The target is a small ubiquitin-related modifier (SUMO) from Asteroidea, the sea stars.

Target sequence: MSDQVGQENKPGTNEGENAKGATSTGTDSIKIKVRDEMGTEVLFKVKMSTQMRKIKEKYCEKASKNVSNIRFLFDGETISDDTTPKELQMEAEDIIEVVSSQTGGRHTPRY

Starting binder, a nanobody (both chains are numbered sequentially as shown): EVQLVESGGGVVQPGGSLRLSCVASRIVLGDSMKAWYRQTPGNQRDWLATINRNGKTAYADSVKGRFTVSRDNAKNTVYLQMNSLRPEDTALYYCRDLSTDYWGQGTLVTVSS

Predicted structure:
Amino acid sequence: MSDQVGQENKPGTNEGENAKGATSTGTDSIKIKVRDEMGTEVLFKVKMSTQMRKIKEKYCEKASKNVSNIRFLFDGETISDDTTPKELQMEAEDIIEVVSSQTGGRHTPRY
Amino acid sequence: EVQLVESGGGVVQPGGSLRLSCVASRIVLGDSMKAWYRQTPGNQRDWLATINRNGKTAYADSVKGRFTVSRDNAKNTVYLQMNSLRPEDTALYYCRDLSTDYWGQGTLVTVSS
């Protein structure tokens, strides 16, 4: 089965995402997880060239959250909007963690 | 103030080598994920290499085998070793902190015969 429809992730997700590798022609795609502080995971299939901005936006839309109130972490580090899974060296099944901005951690001012 | 400072650029003959340095301030947190980019006139910045906090590296196909990124956490420094340089490697080279999205000022590399 190589159809991108019908491959749904059930645990901790509202609406299934297409988890499909058949679109690797031209640009590789991977299936990654976004996990909140409660352990709820949302599965995303993304191209390696997709900017994190889009992933953050889609997650916030599904989770009904304001992106300014949360931070997205990969390997314990805040990730910026303009990076991509390729630049971050992400692989299938990698996890982006979502934490509230008030939880602390490292933060630098921006201009 | 200045969060990342690149150095080590210069003029080198084809086939030569250079090592670039990127020194991070404590505000940027020297162990965070860093990447090298380059920009030629009239073009976008091209991603070259990334090194994460654990020392894992990745490279663009255009430089794989010739460029090596490394880090020295004691000095809050990330390096780009460039070997077998070619005229098309002539560019302004930038260091970027991927967690804060800060960029350095760039260091110029000129490869000319």

Every structure here is modelled, and whether a substitution strengthens, weakens or preserves binding is likewise a computed judgement, not a measurement.

### S32T/M33T

Q: Two neighbours in the binder's first CDR loop change together. Does the S32T/M33T variant hold on to the target more tightly?

A: Seemingly yes; the prediction favors it, and it becomes the baseline. Binder M33 rested against target L88, while S32 only grazed E77 and R106. Now T33 hydrogen-bonds to target E77 through both backbone and side chain, T32 leans on E77 too, and binder L98 picks up contact with L88. Small polar side chains probably suit charged E77 better than an oily methionine, though the pair shares the credit.

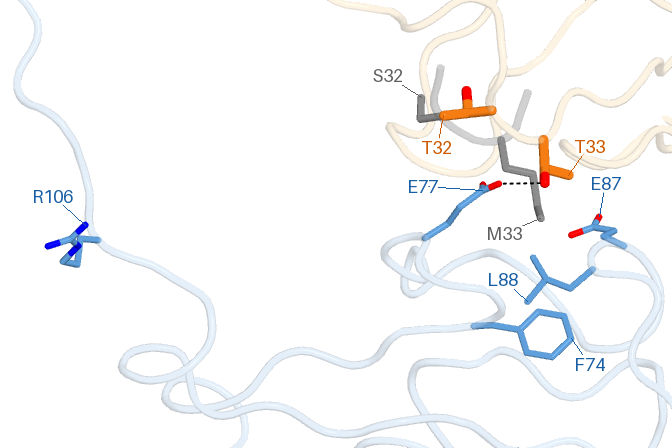
S32T/M33T in close-up, with the old side chains gray, the new ones orange and target residues, including E77, L88 and R106, blue. In every panel, a dashed line is a polar contact in that particular model; only those that persist from model to model count as bonds in the text.

### T33S/D101G

Q: One substitution is in the first CDR and the other in the third. Is the T33S/D101G variant going to bind the target worse than the baseline?

A: Yes, worse, by prediction, so the baseline stays. S33 keeps both hydrogen bonds to target E77. D101 had touched target S80 while sitting near D82, a residue of the same charge; G101 has no steady contact, and binder L98 lets go of E87. Glycine has no side chain to reach S80 with, which may be part of the cost.

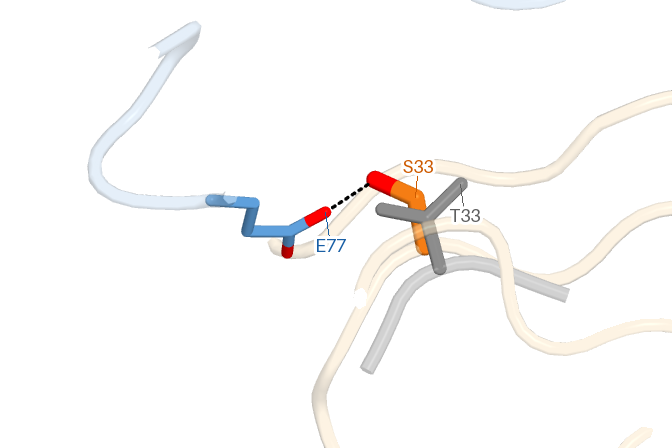
The T33S substitution beside target E77.

### T33H/I51T

Q: Position 33 changes again, this time with I51 at the start of the second CDR. Assess whether the T33H/I51T variant is likely to gain or lose affinity for the target.

A: Likely to lose affinity, and by a large margin; the baseline is kept. T33 had its paired hydrogen bonds to target E77, and I51 only brushed Q89. Neither new side chain gets a placement the model can trust. Histidine is much bulkier than threonine and may not fit the same spot, but the two changes cannot be separated.

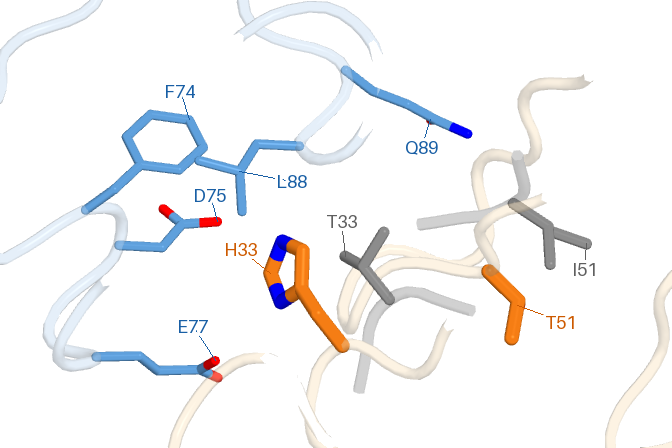
T33H/I51T in close-up, with target residues E77, L88 and Q89 among those drawn.

### L98P/S99L

Q: Both substitutions fall in the third CDR. Tell me whether L98P/S99L leaves the binder binding the target better or worse than the baseline.

A: Worse, and far worse in the prediction, so nothing is carried forward. L98 had been nestled against target T83, E87 and L88, with S99 lightly touching E77 and T78. The model cannot place either replacement reliably. Proline is stiffer and offers less greasy surface than leucine, a plausible reason for the loss, though S99L may contribute.

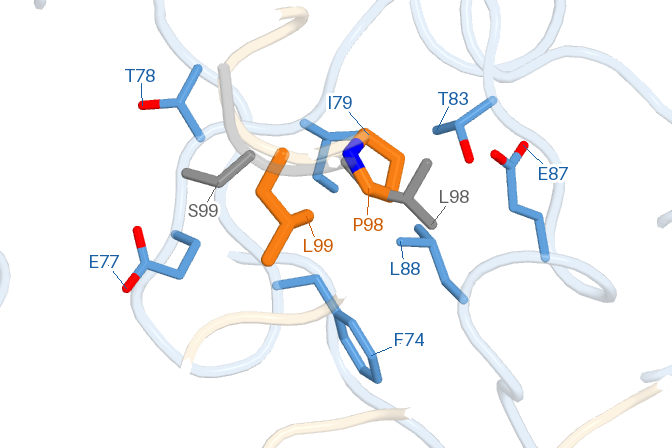
L98P/S99L in close-up, near target residues E77, T83, E87 and L88.

### N52H/T57N

Q: Two polar residues of the second CDR are replaced. Does the N52H/T57N variant hold on to the target more tightly?

A: Seemingly not; its predicted grip loosens, and the baseline stands. H52 gains a hydrogen bond to the backbone of target L88, where N52 had only skimmed D75 and Q89. N57 loses T57's faint touch on Q89. Meanwhile the backbones of binder T50 and K56 lose their hydrogen bonds to Q89, and K56 loses its salt bridge with E91. One new bond probably does not repay the lost charge pairing.

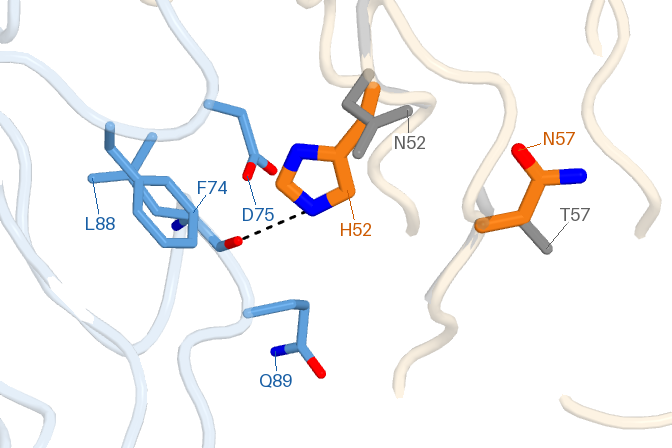
N52H/T57N in close-up, with target residues L88 and Q89 among those drawn.

### I51P/R53K

Q: The second CDR changes at two places. Is the I51P/R53K variant going to bind the target worse?

A: Yes, worse, the model expects, and the baseline is unchanged. K53 keeps the salt bridge that R53 made with target E77 but not its close packing there. P51 grazes Q89 just as I51 did. Binder S99 gains a hydrogen bond to E77, yet L98 loses E87 and L88. Lysine matches arginine's charge but not its broad, flat end, which may explain some of the drop.

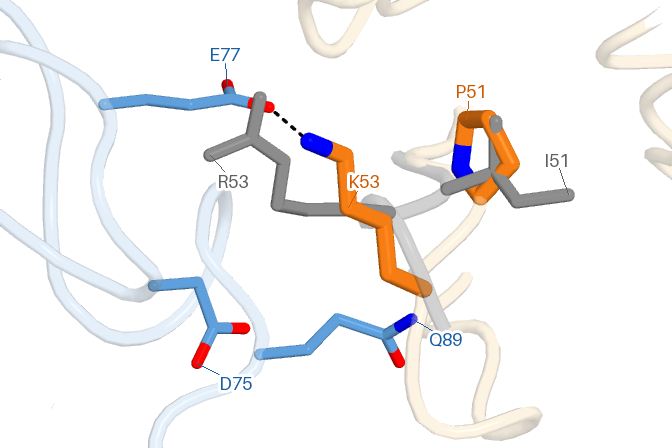
I51P/R53K in close-up, with target residues D75, E77 and Q89.

### R96K/L98F

Q: Two third-CDR residues each give way to a chemical relative: one basic for another, one greasy for another. Assess whether the R96K/L98F variant is likely to gain or lose affinity for the target.

A: Likely to lose affinity, heavily, so the baseline holds. R96 had formed a salt bridge with target E87, and L98 had packed on T83, E87 and L88. Neither new side chain settles into a dependable position. K96 still carries a positive charge, so lost charge does not explain this; the larger phenylalanine may simply fit poorly.

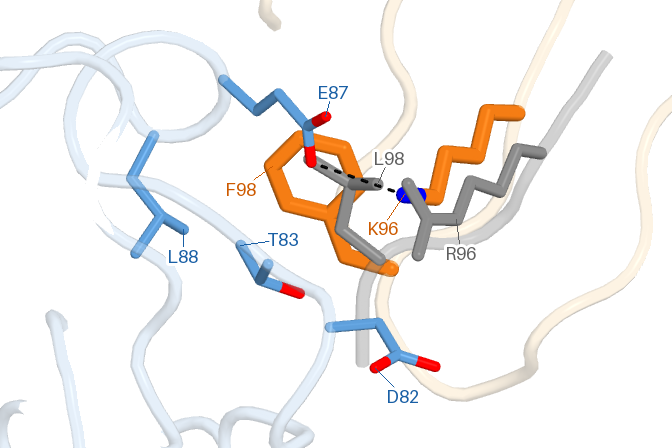
R96K/L98F in close-up, beside target residues D82, T83, E87 and L88.

### N52R/K56W

Q: A positive charge arrives at one second-CDR position and leaves another. Tell me whether N52R/K56W leaves the binder binding the target better or worse than the baseline.

A: Worse, according to the prediction; the baseline remains. R52 finds target F74, but W56 finds nothing steady. K56 had bridged to E91 and both packed on and hydrogen-bonded to Q89, and binder T50 also loses its hold on Q89. Tryptophan has no charge to offer E91, a likely part of the loss.

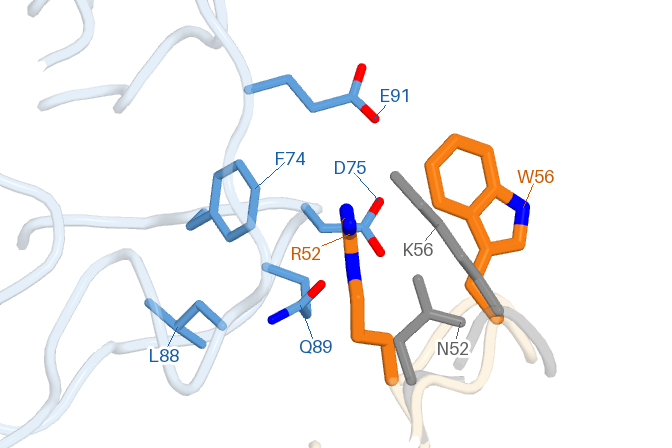
N52R/K56W in close-up, with target residues F74, Q89 and E91 among those drawn.

### T33L/I51F

Q: Positions 33 and 51 both receive greasy side chains. Does the T33L/I51F variant hold on to the target more tightly?

A: Seemingly not; its predicted grip loosens drastically, and the baseline is retained. T33's hydrogen bonds to target E77 are no longer seen, and neither L33 nor F51 has a trustworthy placement. Leucine's side chain cannot hydrogen-bond to E77, which probably hurts, although F51 changes at the same time.

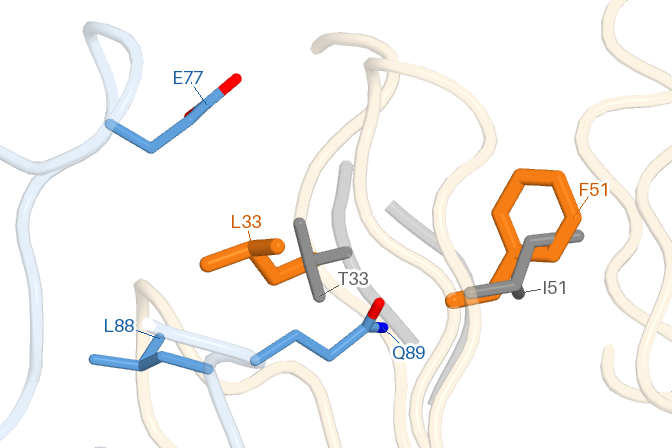
T33L/I51F in close-up, with target residues E77, L88 and Q89.

### I51L/T57N

Q: Two residues at the edge of the contact area change, one of them only in shape. Is the I51L/T57N variant going to bind the target worse?

A: Yes, worse, by prediction, so the baseline stays. I51 and T57 had each just grazed target Q89; L51 and N57 do not hold it steadily. Binder T50 also loses its packing and its backbone hydrogen bond to Q89. Such light contacts explain little by themselves, and the pair leaves open which change matters.

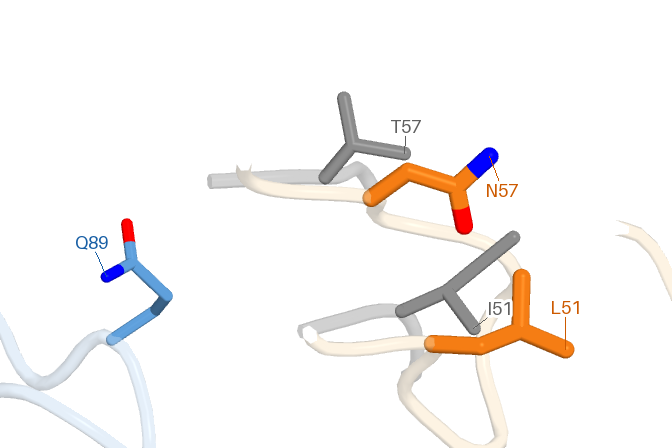
I51L/T57N in close-up, next to target Q89.

### R96Y/D101M

Q: Two charged residues of the third CDR become uncharged. Assess whether the R96Y/D101M variant is likely to gain or lose affinity for the target.

A: Likely to lose affinity, by a wide margin; the baseline does not move. R96 had its salt bridge with target E87, while D101 touched S80 close to like-charged D82. The model is unsure where Y96 and M101 go. Tyrosine cannot replace arginine's charge opposite E87, a probable cost, though M101 may add to it.

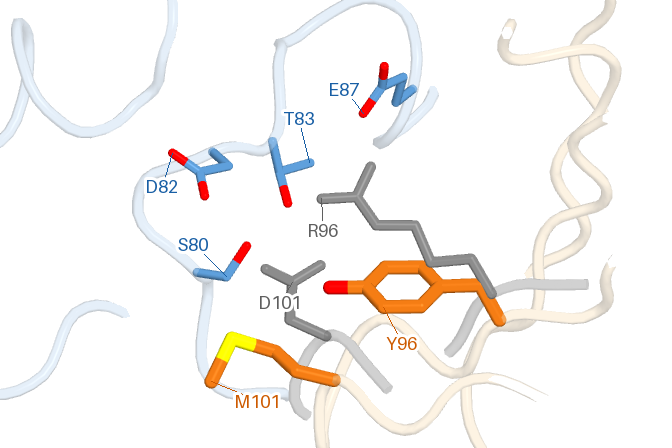
R96Y/D101M in close-up, with target residues S80, D82, T83 and E87.

### A58G/D101N

Q: A second-CDR residue shrinks and a third-CDR acid turns neutral. Tell me whether A58G/D101N leaves the binder binding the target better or worse than the baseline.

A: Better, and by a large predicted margin, so this candidate becomes the new baseline. N101 keeps D101's contact with target S80 without placing a negative charge near D82, which probably eases repulsion. G58 touches Q89 less than A58 did, but binder W47 now packs there. The backbones of T50 and K56 lose hydrogen bonds to Q89, evidently a tolerable price. Neither substitution is tested alone.

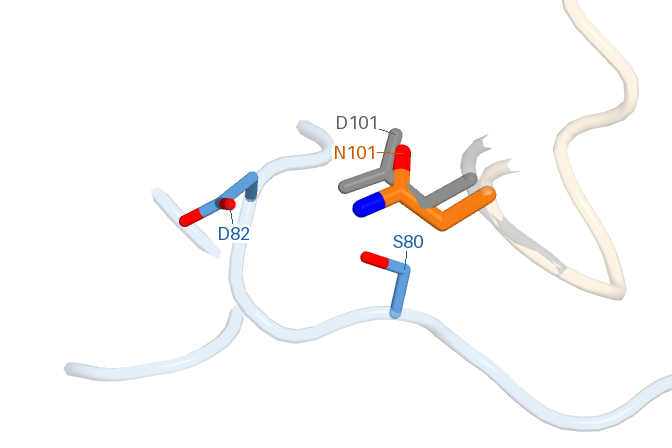
The D101N substitution beside target residues S80 and D82.

### R26D/R53M

Q: Two arginines are replaced, one in the first CDR and one in the second. Does the R26D/R53M variant hold on to the target more tightly?

A: Seemingly not; its grip is predicted to loosen, and the baseline stays. Position 26 has no steady target contact before or after. R53 had packed on and salt-bridged target E77 and hydrogen-bonded to the backbone of D75; M53 keeps only the packing. Binder T32 and N101 also lose E77 and S80. Methionine's lack of charge opposite E77 likely matters, even though R53 had sat near like-charged R106.

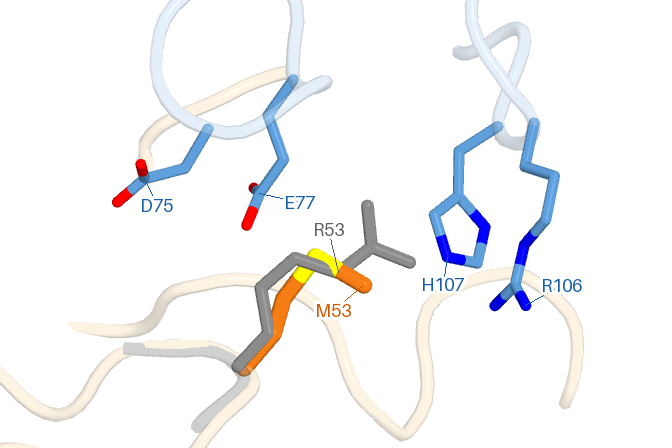
The R53M substitution, with target residues D75, E77 and R106 among those drawn.

### L29S/T32S

Q: Both substitutions put serine into the first CDR. Is the L29S/T32S variant going to bind the target worse?

A: No, about equally, as far as the model can tell, and the baseline is kept. Position 29 makes no steady target contact either way. S32 only skims target E77, where T32 had packed, while binder R96 gains a hydrogen bond to the backbone of D82. The gain may offset the loss.

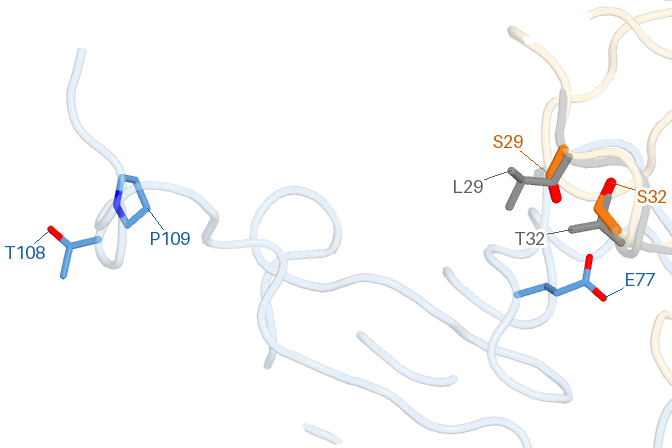
L29S/T32S in close-up, with target residues E77, T108 and P109.

### R96S/S99R

Q: Within the third CDR, an arginine becomes serine and a serine becomes arginine. Assess whether the R96S/S99R variant is likely to gain or lose affinity for the target.

A: Likely to lose affinity, and severely, so the baseline stands. R96 had paired with target E87, and S99 had lightly touched E77 and T78. Neither new side chain is placed with confidence. Uncharged serine cannot form the salt bridge with E87, and an arginine three positions along does not appear to make up for it.

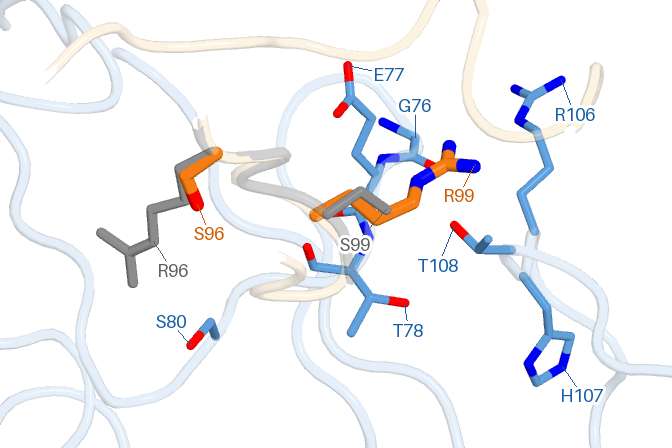
R96S/S99R in close-up, with target residues E77, S80 and R106 among those drawn.

### R26Y/G58Y

Q: Two tyrosines come in, one in the first CDR and one in the second. Tell me whether R26Y/G58Y leaves the binder binding the target better or worse than the baseline.

A: Worse, by a large predicted margin, so the baseline is unchanged. Y26, like R26, has no steady contact. Y58 packs on target Q89, which G58 hardly met, but the whole pose shifts: K56 loses its salt bridge with E91 and L98 loses T83. A bulky ring at 58 probably crowds the interface.

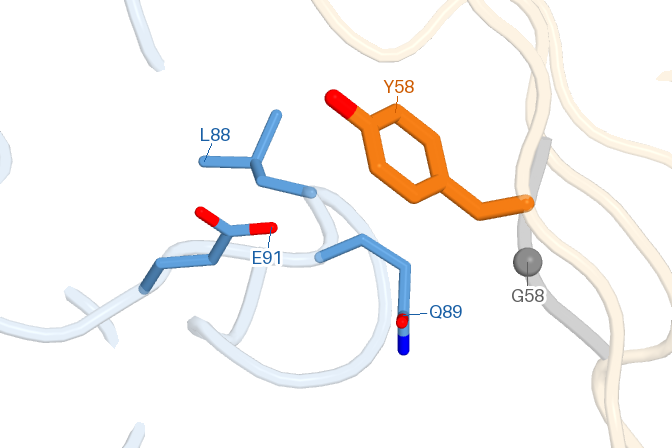
The G58Y substitution near target residues L88, Q89 and E91.

### What this target wants

The best design overall is the A58G/D101N candidate, which also carries S32T/M33T. It is predicted to bind far better than the start, with moderate confidence in its interface.

Final binder sequence: EVQLVESGGGVVQPGGSLRLSCVASRIVLGDTTKAWYRQTPGNQRDWLATINRNGKTGYADSVKGRFTVSRDNAKNTVYLQMNSLRPEDTALYYCRDLSTNYWGQGTLVTVSS

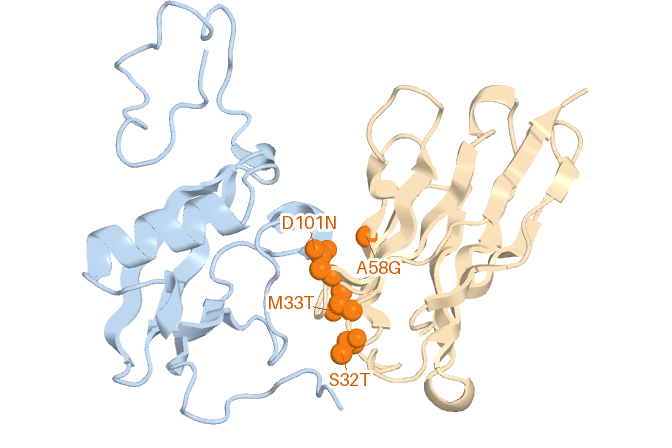
The whole final complex, with the target pale blue, the binder pale orange and the side chains that differ from the start as orange spheres.

The predictions favor a binder that answers this target's acidic residues with positive charge: R53 for E77, R96 for E87 and K56 for E91. At 53, lysine and methionine both arrive in weaker candidates, so charge and packing may both count. At 96, even lysine fails, though only alongside L98F.

Position 33 favors a small hydroxyl side chain that hydrogen-bonds to E77. Threonine serves well; serine keeps the bonds, while histidine and leucine appear in much weaker pairs. Position 32 seems to accept threonine or serine. Leucine at 98 fills the greasy contact with T83, E87 and L88, and neither proline nor phenylalanine looks like a good substitute.

At 101, the model favors a neutral polar residue that reaches S80 without adding negative charge near D82. Removing the charge is not enough, since glycine and methionine both sit in losing pairs. Position 58 seems to want something small; avoid a large ring there, and an uncharged one at 56. Leaving I51 alone also looks prudent, since every candidate that changes it is predicted to be weaker. Most substitutions came in pairs, so these preferences are leads to test singly.